# Side-chain changes in an antibody Fv designed against a PqqD family protein

The target was a PqqD family protein from Thioclava. Its site combined a helical surface with a neighbouring strand and loop, where acidic residues bordered a hydrophobic patch. All structures and outcomes were computed rather than measured, with the effect of each change inferred from how a predictive model rated the interface.

Target sequence: MNAMSQYRVRSECVACPYGDGVAILDLNSNAYFSLDSIGAIVWNLLGDEKSVEEIIDTISGAYSVPRDTVAEDVSVLLTDLHENGLVEAS

Starting Fv: VH: QVQLVQSGAEVKKPGASVKVSCKASGYIISFYYMNWMRQAPGQGLEWMGWINKVFGQIKYADKFQGRVTFTLDTSISTAYMELSRLRSDDTAVYYCARTSAEGGRVVAYWGQGTLVTVSS VL: DVVMTQSPLSLPVTLGQPASISCRSSQSLLDSNGNTYLHWYLQKPGQSPQLLIYKVSNRFSGVPDRFSGSGSGTDFTLKISRVEAEDVGVYYCMQSLQAPYTFGQGTKLEIK

Modelled complex:
């Protein structure tokens, strides 16, 4: 299991449910984002201040993919969220 | 290990459509950008666009806008590229390709390619 | 569109000797975060392209250390320190700074 950076939702980002996913507005940039249902699971766990390891555990329970692979896939998504300015390292 | 296995070769007439499948294994398909490229016989590589399911985003190269559709079926880990109103100059090998873990702009893993031949 | 220009287009090389391929872009490939989105691929005969070098100089997993990349801005180079028979194929540079992502014309490397 890889050691991973912790993340949290940026306080300038406001989100609401949208279908099975979430819609996110960055109040600083006025950029709009949406995440589908699995992206929303990750987003909501971050909003509940869950660790990256807890996020990996949750996603691993949902997929027949080895945990180390899920850890890499979750890391990719978190990196994309960070690069889009939606989350910050904590 | 990441594997991308594409559907078999197709022969089409001008004006028809083709839908190429790309079955992914070894990762969660919706978290990554899936790119589509093509290569006409004896020619170089041409990017057609990408799809990212978790963000609900698709980008088509302008050249293909209006003729190409990318979709994902996450229940069977399969990406699709459909190209309509085929012309003889659409004859090419079509590739799906996934980005690397090193970044969403680094295309790393390629399917084996699907030859589509458009002839009258 | 960003135009990618490779030279040479044909590169006959004696086995065991070095090879060098140049790639130029019509505009800088450097983004505001300090990343330069220039990549190198090898397409061996009858195969799909395979990633060799990403972001100018980083070797992809499993790529031998005889391959190296360098450059900045608009001018980039792929080098092979000692060409082996398995290196035969067409080499492409590729930019992913902006859509449409574009490739160079390809450089065909052959053993002479």
């Amino acid at each position: 299991m890889n050691a991973m950076s912790q993340y949290r939702v940026r306080s300038e980002c406001v989100a609401c449910p949208y279908g099975d996913g979430v819609a996110i507005l960055d109040l600083n940039s006025n950029a709009y984002f949406s995440l589908d249902s699995i992206g929303a699971i990750v987003w909501n766990l971050l909003g509940d201040e869950k660790s990256v390891e807890e996020i990996i555990d949750t996603i691993s329970g949902a997929y027949s993919v080895p945990r180390d692979t899920v850890a890499e896939d979750v890391s990719v998504l978190l990196t994309d969220l960070h690069e889009n300015g939606l989350v910050e390292a904590s | 290990q990441v594997q991308l296995v594409q559907s078999g070769a197709e022969v089409k007439k001008p004006g028809a459509s083709v839908k190429v499948s790309c079955k992914a294994s070894g990762y969660i398909i919706s978290f990554y950008y899936m790119n589509w490229m093509r290569q006409a016989p004896g020619q170089g590589l041409e990017w057609m666009g990408w799809i990212n399911k978790v963000f609900g985003q698709i980008k088509y190269a302008d050249k293909f806008q209006g003729r190409v559709t990318f979709t994902l079926d996450t229940s069977i880990s399969t990406a699709y590229m459909e190209l309509s109103r085929l012309r003889s100059d659409d004859t090419a090998v079509y590739y799906c390709a996934r980005t690397s873990a090193e970044g969403g702009r680094v295309v790393a893993y390629w399917g084996q390619g699907t030859l589509v031949t458009v002839s009258s | 569109d960003v135009v990618m220009t490779q030279s040479p287009l044909s590169l006959p090389v004696t086995l065991g000797q070095p090879a060098s391929i140049s790639c130029r872009s019509s505009q800088s490939l450097l983004d505001s975060n300090g990343n330069t989105y220039l990549h190198w691929y090898l397409q061996k005969p009858g195969q799909s392209p395979q990633l060799l070098i990403y972001k100018v100089s980083n070797r992809f997993s499993g790529v031998p250390d005889r391959f190296s990349g360098s450059g900045s801005g608009t001018d980039f180079t792929l080098k092979i320190s000692r060409v082996e028979a398995e290196d035969v194929g067409v080499y492409y540079c590729m930019q992913s700074l902006q859509a449409p992502y574009t490739f160079g014309q390809g450089t065909k490397l052959e053993i002479k």

Binder residues are marked HC (heavy chain) or LC (light chain) and numbered sequentially along each chain. At the start, HC F31 lay against target I38, D73, V74 and L77, while HC Y32 and the backbone of HC I28 hydrogen-bonded to target D73. CDR-H2 reached from target D36 to D80 and L81, and CDR-H3 met target E72. Each round altered the template, meaning the best design up to that point.

## CDR-H1 beside target I38

Round 1 introduced HC S30->G, and the modelled interaction became much weaker. The serine had only grazed target I38, yet the variant could not be placed reliably on the target. So slight a contact did not explain the loss, although glycine may have made the loop too flexible.

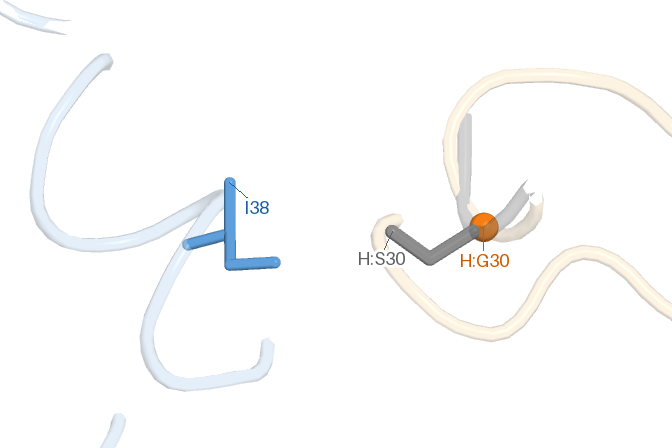
HC S30->G is shown beside target I38, with the old side chain in gray, the new one in orange and the target in blue. Throughout, dashed lines are the polar contacts of just the one model drawn; the text follows the consensus of the predictions, so the two can differ.

## CDR-H2 and CDR-H3 along the acidic helix

In round 2, HC A101->S left the modelled interaction about the same. The alanine in CDR-H3 had rested against target E72, and serine kept that contact while adding a hydrogen bond to it. Elsewhere, HC I28 lost its packing against target Y63. The starting design remained the template.

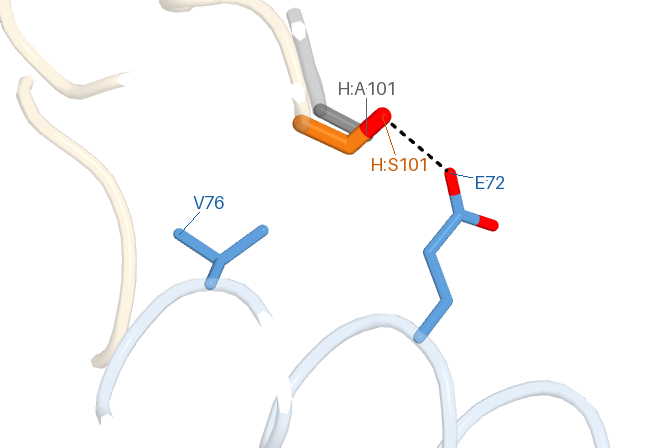
HC A101->S is shown with target E72 and V76.

Round 3 combined HC F55->I/A101->L and gave a stronger modelled interaction. In CDR-H2, the phenylalanine had touched target L35, L77, D80 and L81; isoleucine kept the last three and exchanged L35 for F33. The leucine reached target V76 as well as E72. HC Y33 also gained packing against target D80 and a hydrogen bond to N84, and HC Q57 met target F33. The loops may have settled more closely, but this round alone could not divide the credit. Both changes were carried forward.

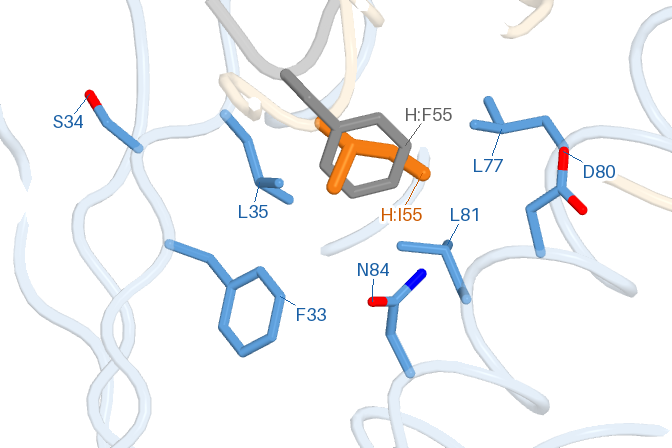
HC F55->I is shown among target F33, L35, L77, D80 and L81.

With HC R105->S in round 4, the modelled interaction weakened sharply. This CDR-H3 arginine had made only a glancing contact with target E83, and the serine variant had no dependable pose. The contacts left the result unexplained; the arginine may have supported the loop or offered a useful positive charge near an acidic surface.

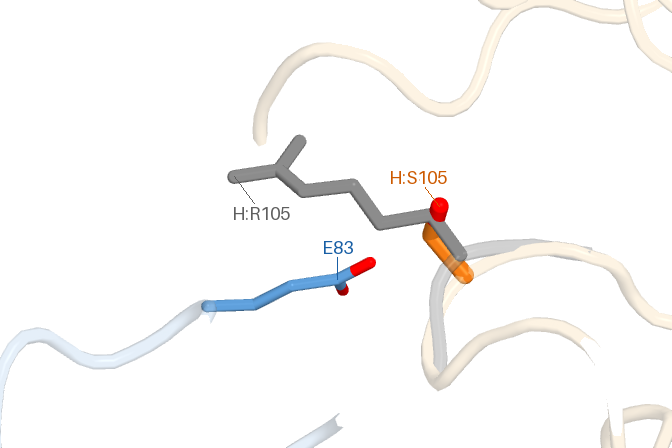
HC R105->S, laid onto the template's pose, is shown near target E83.

## The CDR-H1 aromatics and CDR-L1

Round 5 paired HC Y33->R/LC Y37->D, which weakened the modelled interaction. HC Y33 had engaged target D80 and N84, and LC Y37 had brushed target E83, but neither replacement held a steady contact. HC K53 lost its salt bridge to target D36, and HC I55 left target F33 and L77. New contacts, including hydrogen bonds from HC S30 to target D36 and HC N52 to target D80, evidently did not compensate. Either change could have been responsible.

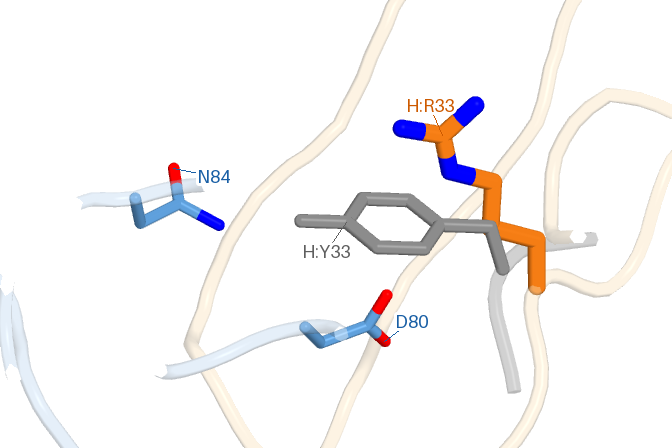
HC Y33->R is shown with target D80 and N84.

In round 6, HC F31->Y/Y33->F made the modelled interaction far weaker, and no reliable pose emerged. The first change added a hydroxyl to a ring surrounded by target I38, I59, D73, V74 and L77, a mostly nonpolar setting. The second removed the hydroxyl available for bonding to target N84. Both were plausible costs, but they were not tested separately.

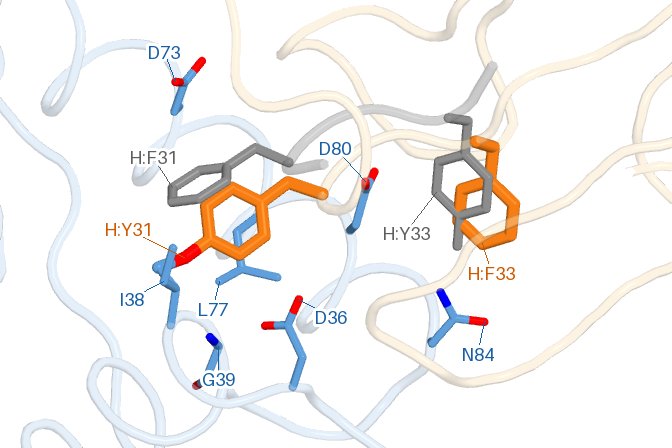
HC F31->Y/Y33->F is shown with target I38, D73, L77, D80 and N84.

HC Y33->V, made alone in round 7, also left the modelled interaction much weaker. The binder's placement became uncertain. Valine has neither the reach nor the hydroxyl of tyrosine, so it probably could not replace the packing against target D80 or the hydrogen bond to N84.

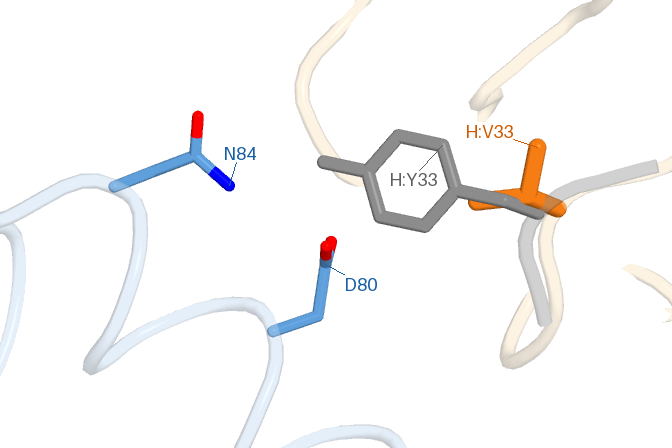
HC Y33->V is shown next to target D80 and N84.

## CDR-H2 at the target's D36 loop

Round 8 tested HC V54->L/V106->I, and the modelled interaction fell steeply in strength. HC V54 had shared a backbone hydrogen bond with target D36 and nestled against D36 and L77, whereas HC V106 in CDR-H3 had no persistent target contact. The variant gave no trustworthy pose. Leucine may have fitted the space poorly, though an indirect effect of the CDR-H3 change could not be excluded.

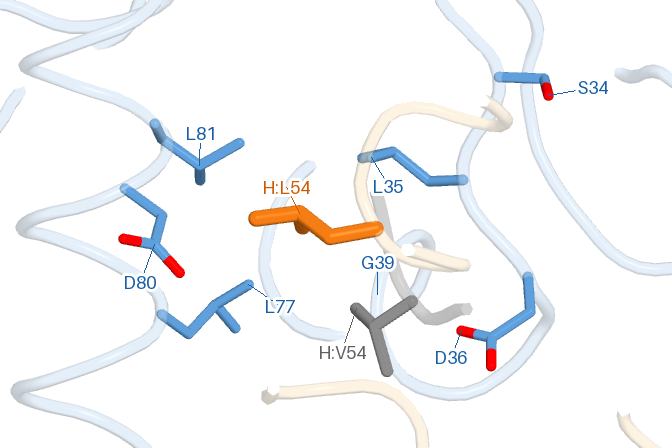
HC V54->L is shown with target L35, D36, G39 and L77.

## Around target E72 and D73

The change in round 9, HC L101->S, strengthened the modelled interaction and entered the template. Leucine's packing against target E72 and V76 gave way to a hydrogen bond with E72, suggesting that a small side chain suited this charged spot better than a bulky nonpolar one. The design now differed from the round 2 variant only by HC F55->I. Because that variant had merely matched the start, the comparison pointed to a benefit from the isoleucine.

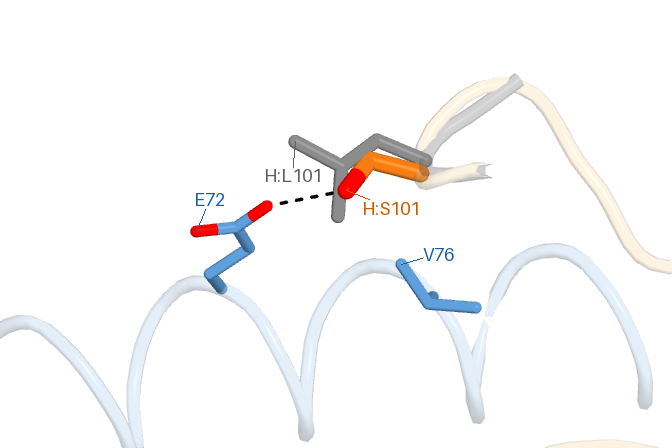
HC L101->S is shown with target E72 and V76.

After HC Y32->A/S101->K in round 10, the modelled interaction was far weaker. The tyrosine had hydrogen-bonded to target D73 and lain against D73 and V76, whereas alanine only skimmed V76. Lysine lost the serine's hydrogen bond and, despite its charge, made just faint contacts with target E72, S75, V76 and T79. HC S100 picked up a bond to target E72, but HC I28, F31 and I55 each lost some packing. Removing the ring was a likely cost, although neither change was isolated.

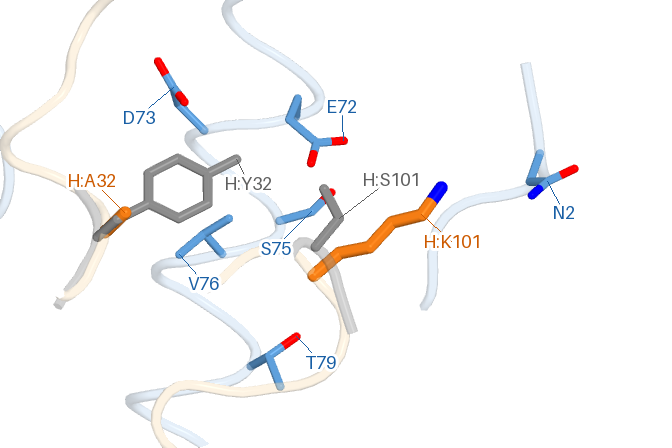
HC Y32->A/S101->K is shown with target E72, D73, S75, V76 and T79.

## The helix face from target E72 to N84

Round 11 brought in HC N52->L, and the modelled interaction grew stronger. The asparagine in CDR-H2 had scarcely reached target D80, while leucine packed against it. HC I55 gained a backbone hydrogen bond with target S34 and contact with L35, and HC S30 bonded to target D36. Lost were the salt bridge from HC K53 to target D36 and the contacts of HC I28 and F31 with target Y63 and I59, respectively. Leucine may have helped seat the loop along the target's strand, and it was kept.

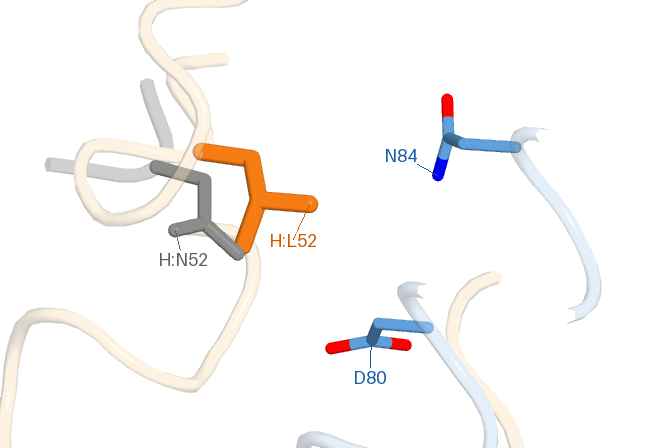
HC N52->L is shown with target D80 and N84.

HC S101->T made little difference to the modelled interaction in round 12. Threonine touched target E72 and V76 but lacked the serine's hydrogen bond to E72. That bond therefore appeared dispensable, and modest size was perhaps the more important property. The template retained serine.

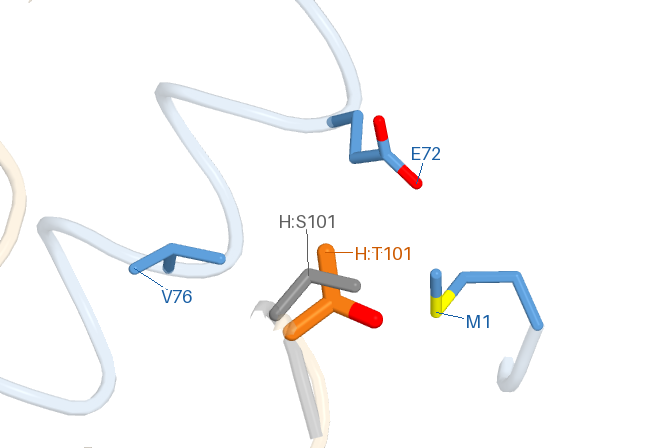
HC S101->T is shown beside target E72 and V76.

Round 13 applied HC Y32->L/L52->R and produced a much weaker modelled interaction. Leucine at HC 32 kept contact with target V76 but lost the tyrosine's packing and hydrogen bond at D73. Arginine replaced packing against target D80 with a salt bridge, and HC K53 regained its own with target D36. However, the pose shifted, and the hydrogen bonds from HC Y33 to target N84 and HC I55 to target S34 disappeared. Charge pairing apparently could not offset the disruption, whichever change caused it.

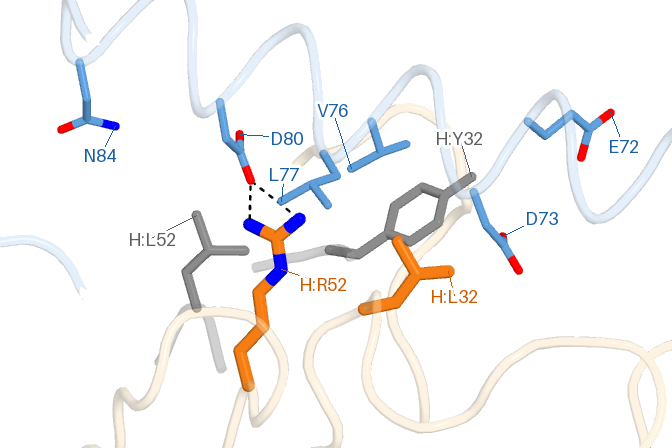
HC Y32->L/L52->R is shown with target D73, V76, D80 and N84.

## CDR-H2 between strand and helix

In round 14, HC V54->G greatly weakened the modelled interaction. Valine's packing against target L77 and backbone bond with D36 were replaced by marginal contacts with L35, D36 and G39. HC I55 gained target L81 but lost L86 and its bond to S34, and HC Y33 no longer packed against target D80. The valine side chain probably held the backbone in position for hydrogen bonding.

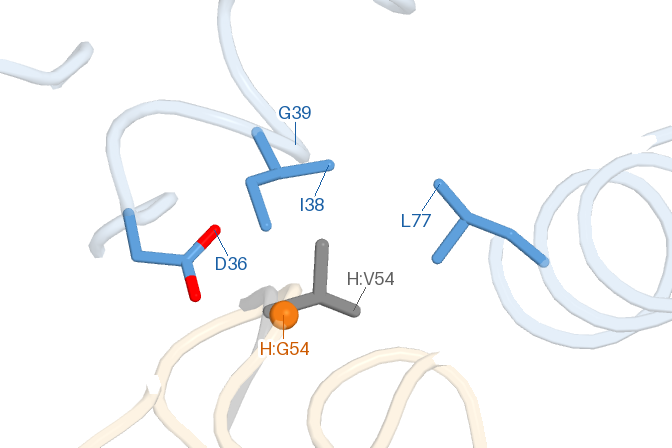
HC V54->G is shown with target D36, I38, G39 and L77.

A far weaker modelled interaction followed HC L52->I in round 15. Unlike leucine, isoleucine hardly met target D80. HC Y33 lost its hold on target D80 and N84, and the backbone bond between HC I55 and target S34 broke. Since leucine and isoleucine are isomers, shape was the likely cause, with branching next to the backbone fitting poorly here.

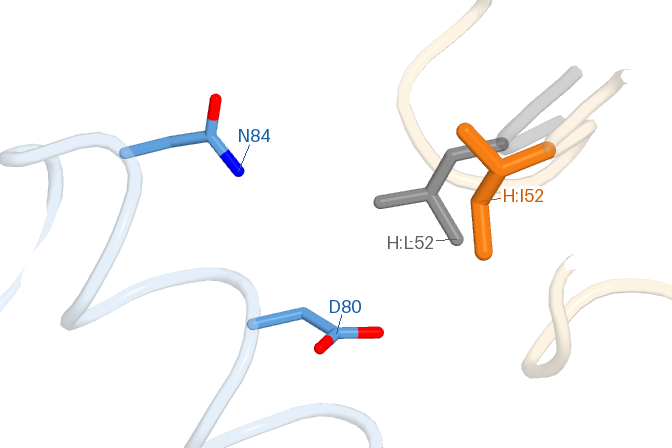
HC L52->I is shown near target D80 and N84.

Round 16 substituted HC V54->I, and the modelled interaction became weaker. Isoleucine kept contact with target L77 and added I38 and G39, while HC I28 regained target Y63. However, both the backbone bond from HC 54 and the bond from HC S30 to target D36 were lost. The extra carbon may have pushed the binder off that loop, at a cost the added packing did not repay.

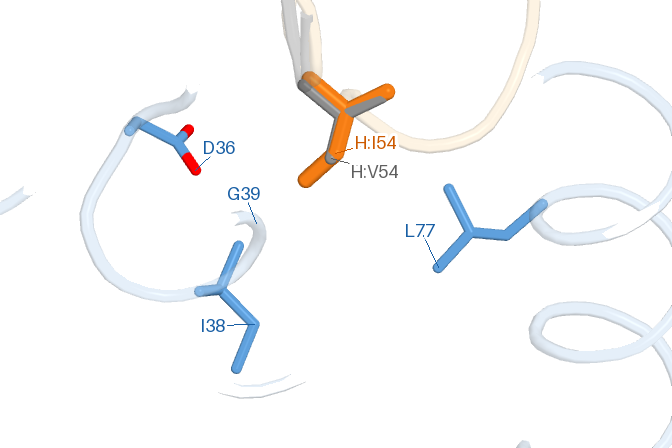
HC V54->I is shown among target D36, I38, G39 and L77.

## The whole interface

The best design was the template from round 11, carrying HC N52->L/F55->I/A101->S. Its modelled interaction was much stronger than that of the starting Fv, and its interface was predicted with confidence.

Final Fv: VH: QVQLVQSGAEVKKPGASVKVSCKASGYIISFYYMNWMRQAPGQGLEWMGWILKVIGQIKYADKFQGRVTFTLDTSISTAYMELSRLRSDDTAVYYCARTSSEGGRVVAYWGQGTLVTVSS VL: DVVMTQSPLSLPVTLGQPASISCRSSQSLLDSNGNTYLHWYLQKPGQSPQLLIYKVSNRFSGVPDRFSGSGSGTDFTLKISRVEAEDVGVYYCMQSLQAPYTFGQGTKLEIK

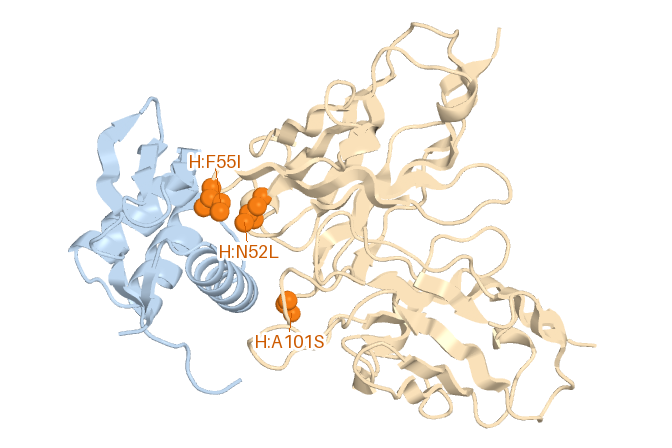
The whole final complex is shown with the target in pale blue, the binder in pale orange and side chains that differ from the start as orange spheres.

The predictions favored an interface carried by CDR-H1 and CDR-H2. In CDR-H1, they favored phenylalanine at HC 31 on the hydrophobic patch of target I38, V74 and L77, followed by tyrosines that both packed and hydrogen-bonded: HC Y32 at target D73 and V76, and HC Y33 at target D80 and N84. Of these, only HC 33 was changed alone, so the other two preferences were less certain.

In CDR-H2, they favored aliphatic side chains of particular shapes: leucine at HC 52 against target D80, valine at HC 54 against target L77, and isoleucine at HC 55 against target F33, L35, N84 and L86. This arrangement came with backbone hydrogen bonds from HC V54 to target D36 and from HC I55 and G56 to target S34. At HC 101, beside target E72, a small residue such as serine or threonine was preferred.

The predictions disfavored glycine at HC 30 or 54, a larger side chain at HC 54, isoleucine at HC 52, and the replacement of HC R105 by serine despite its slight contact. Although the site was acidic, every variant that introduced arginine or lysine, always alongside another change, had a weaker modelled interaction. Close fit and preserved backbone hydrogen bonds appeared to count for more than added salt bridges.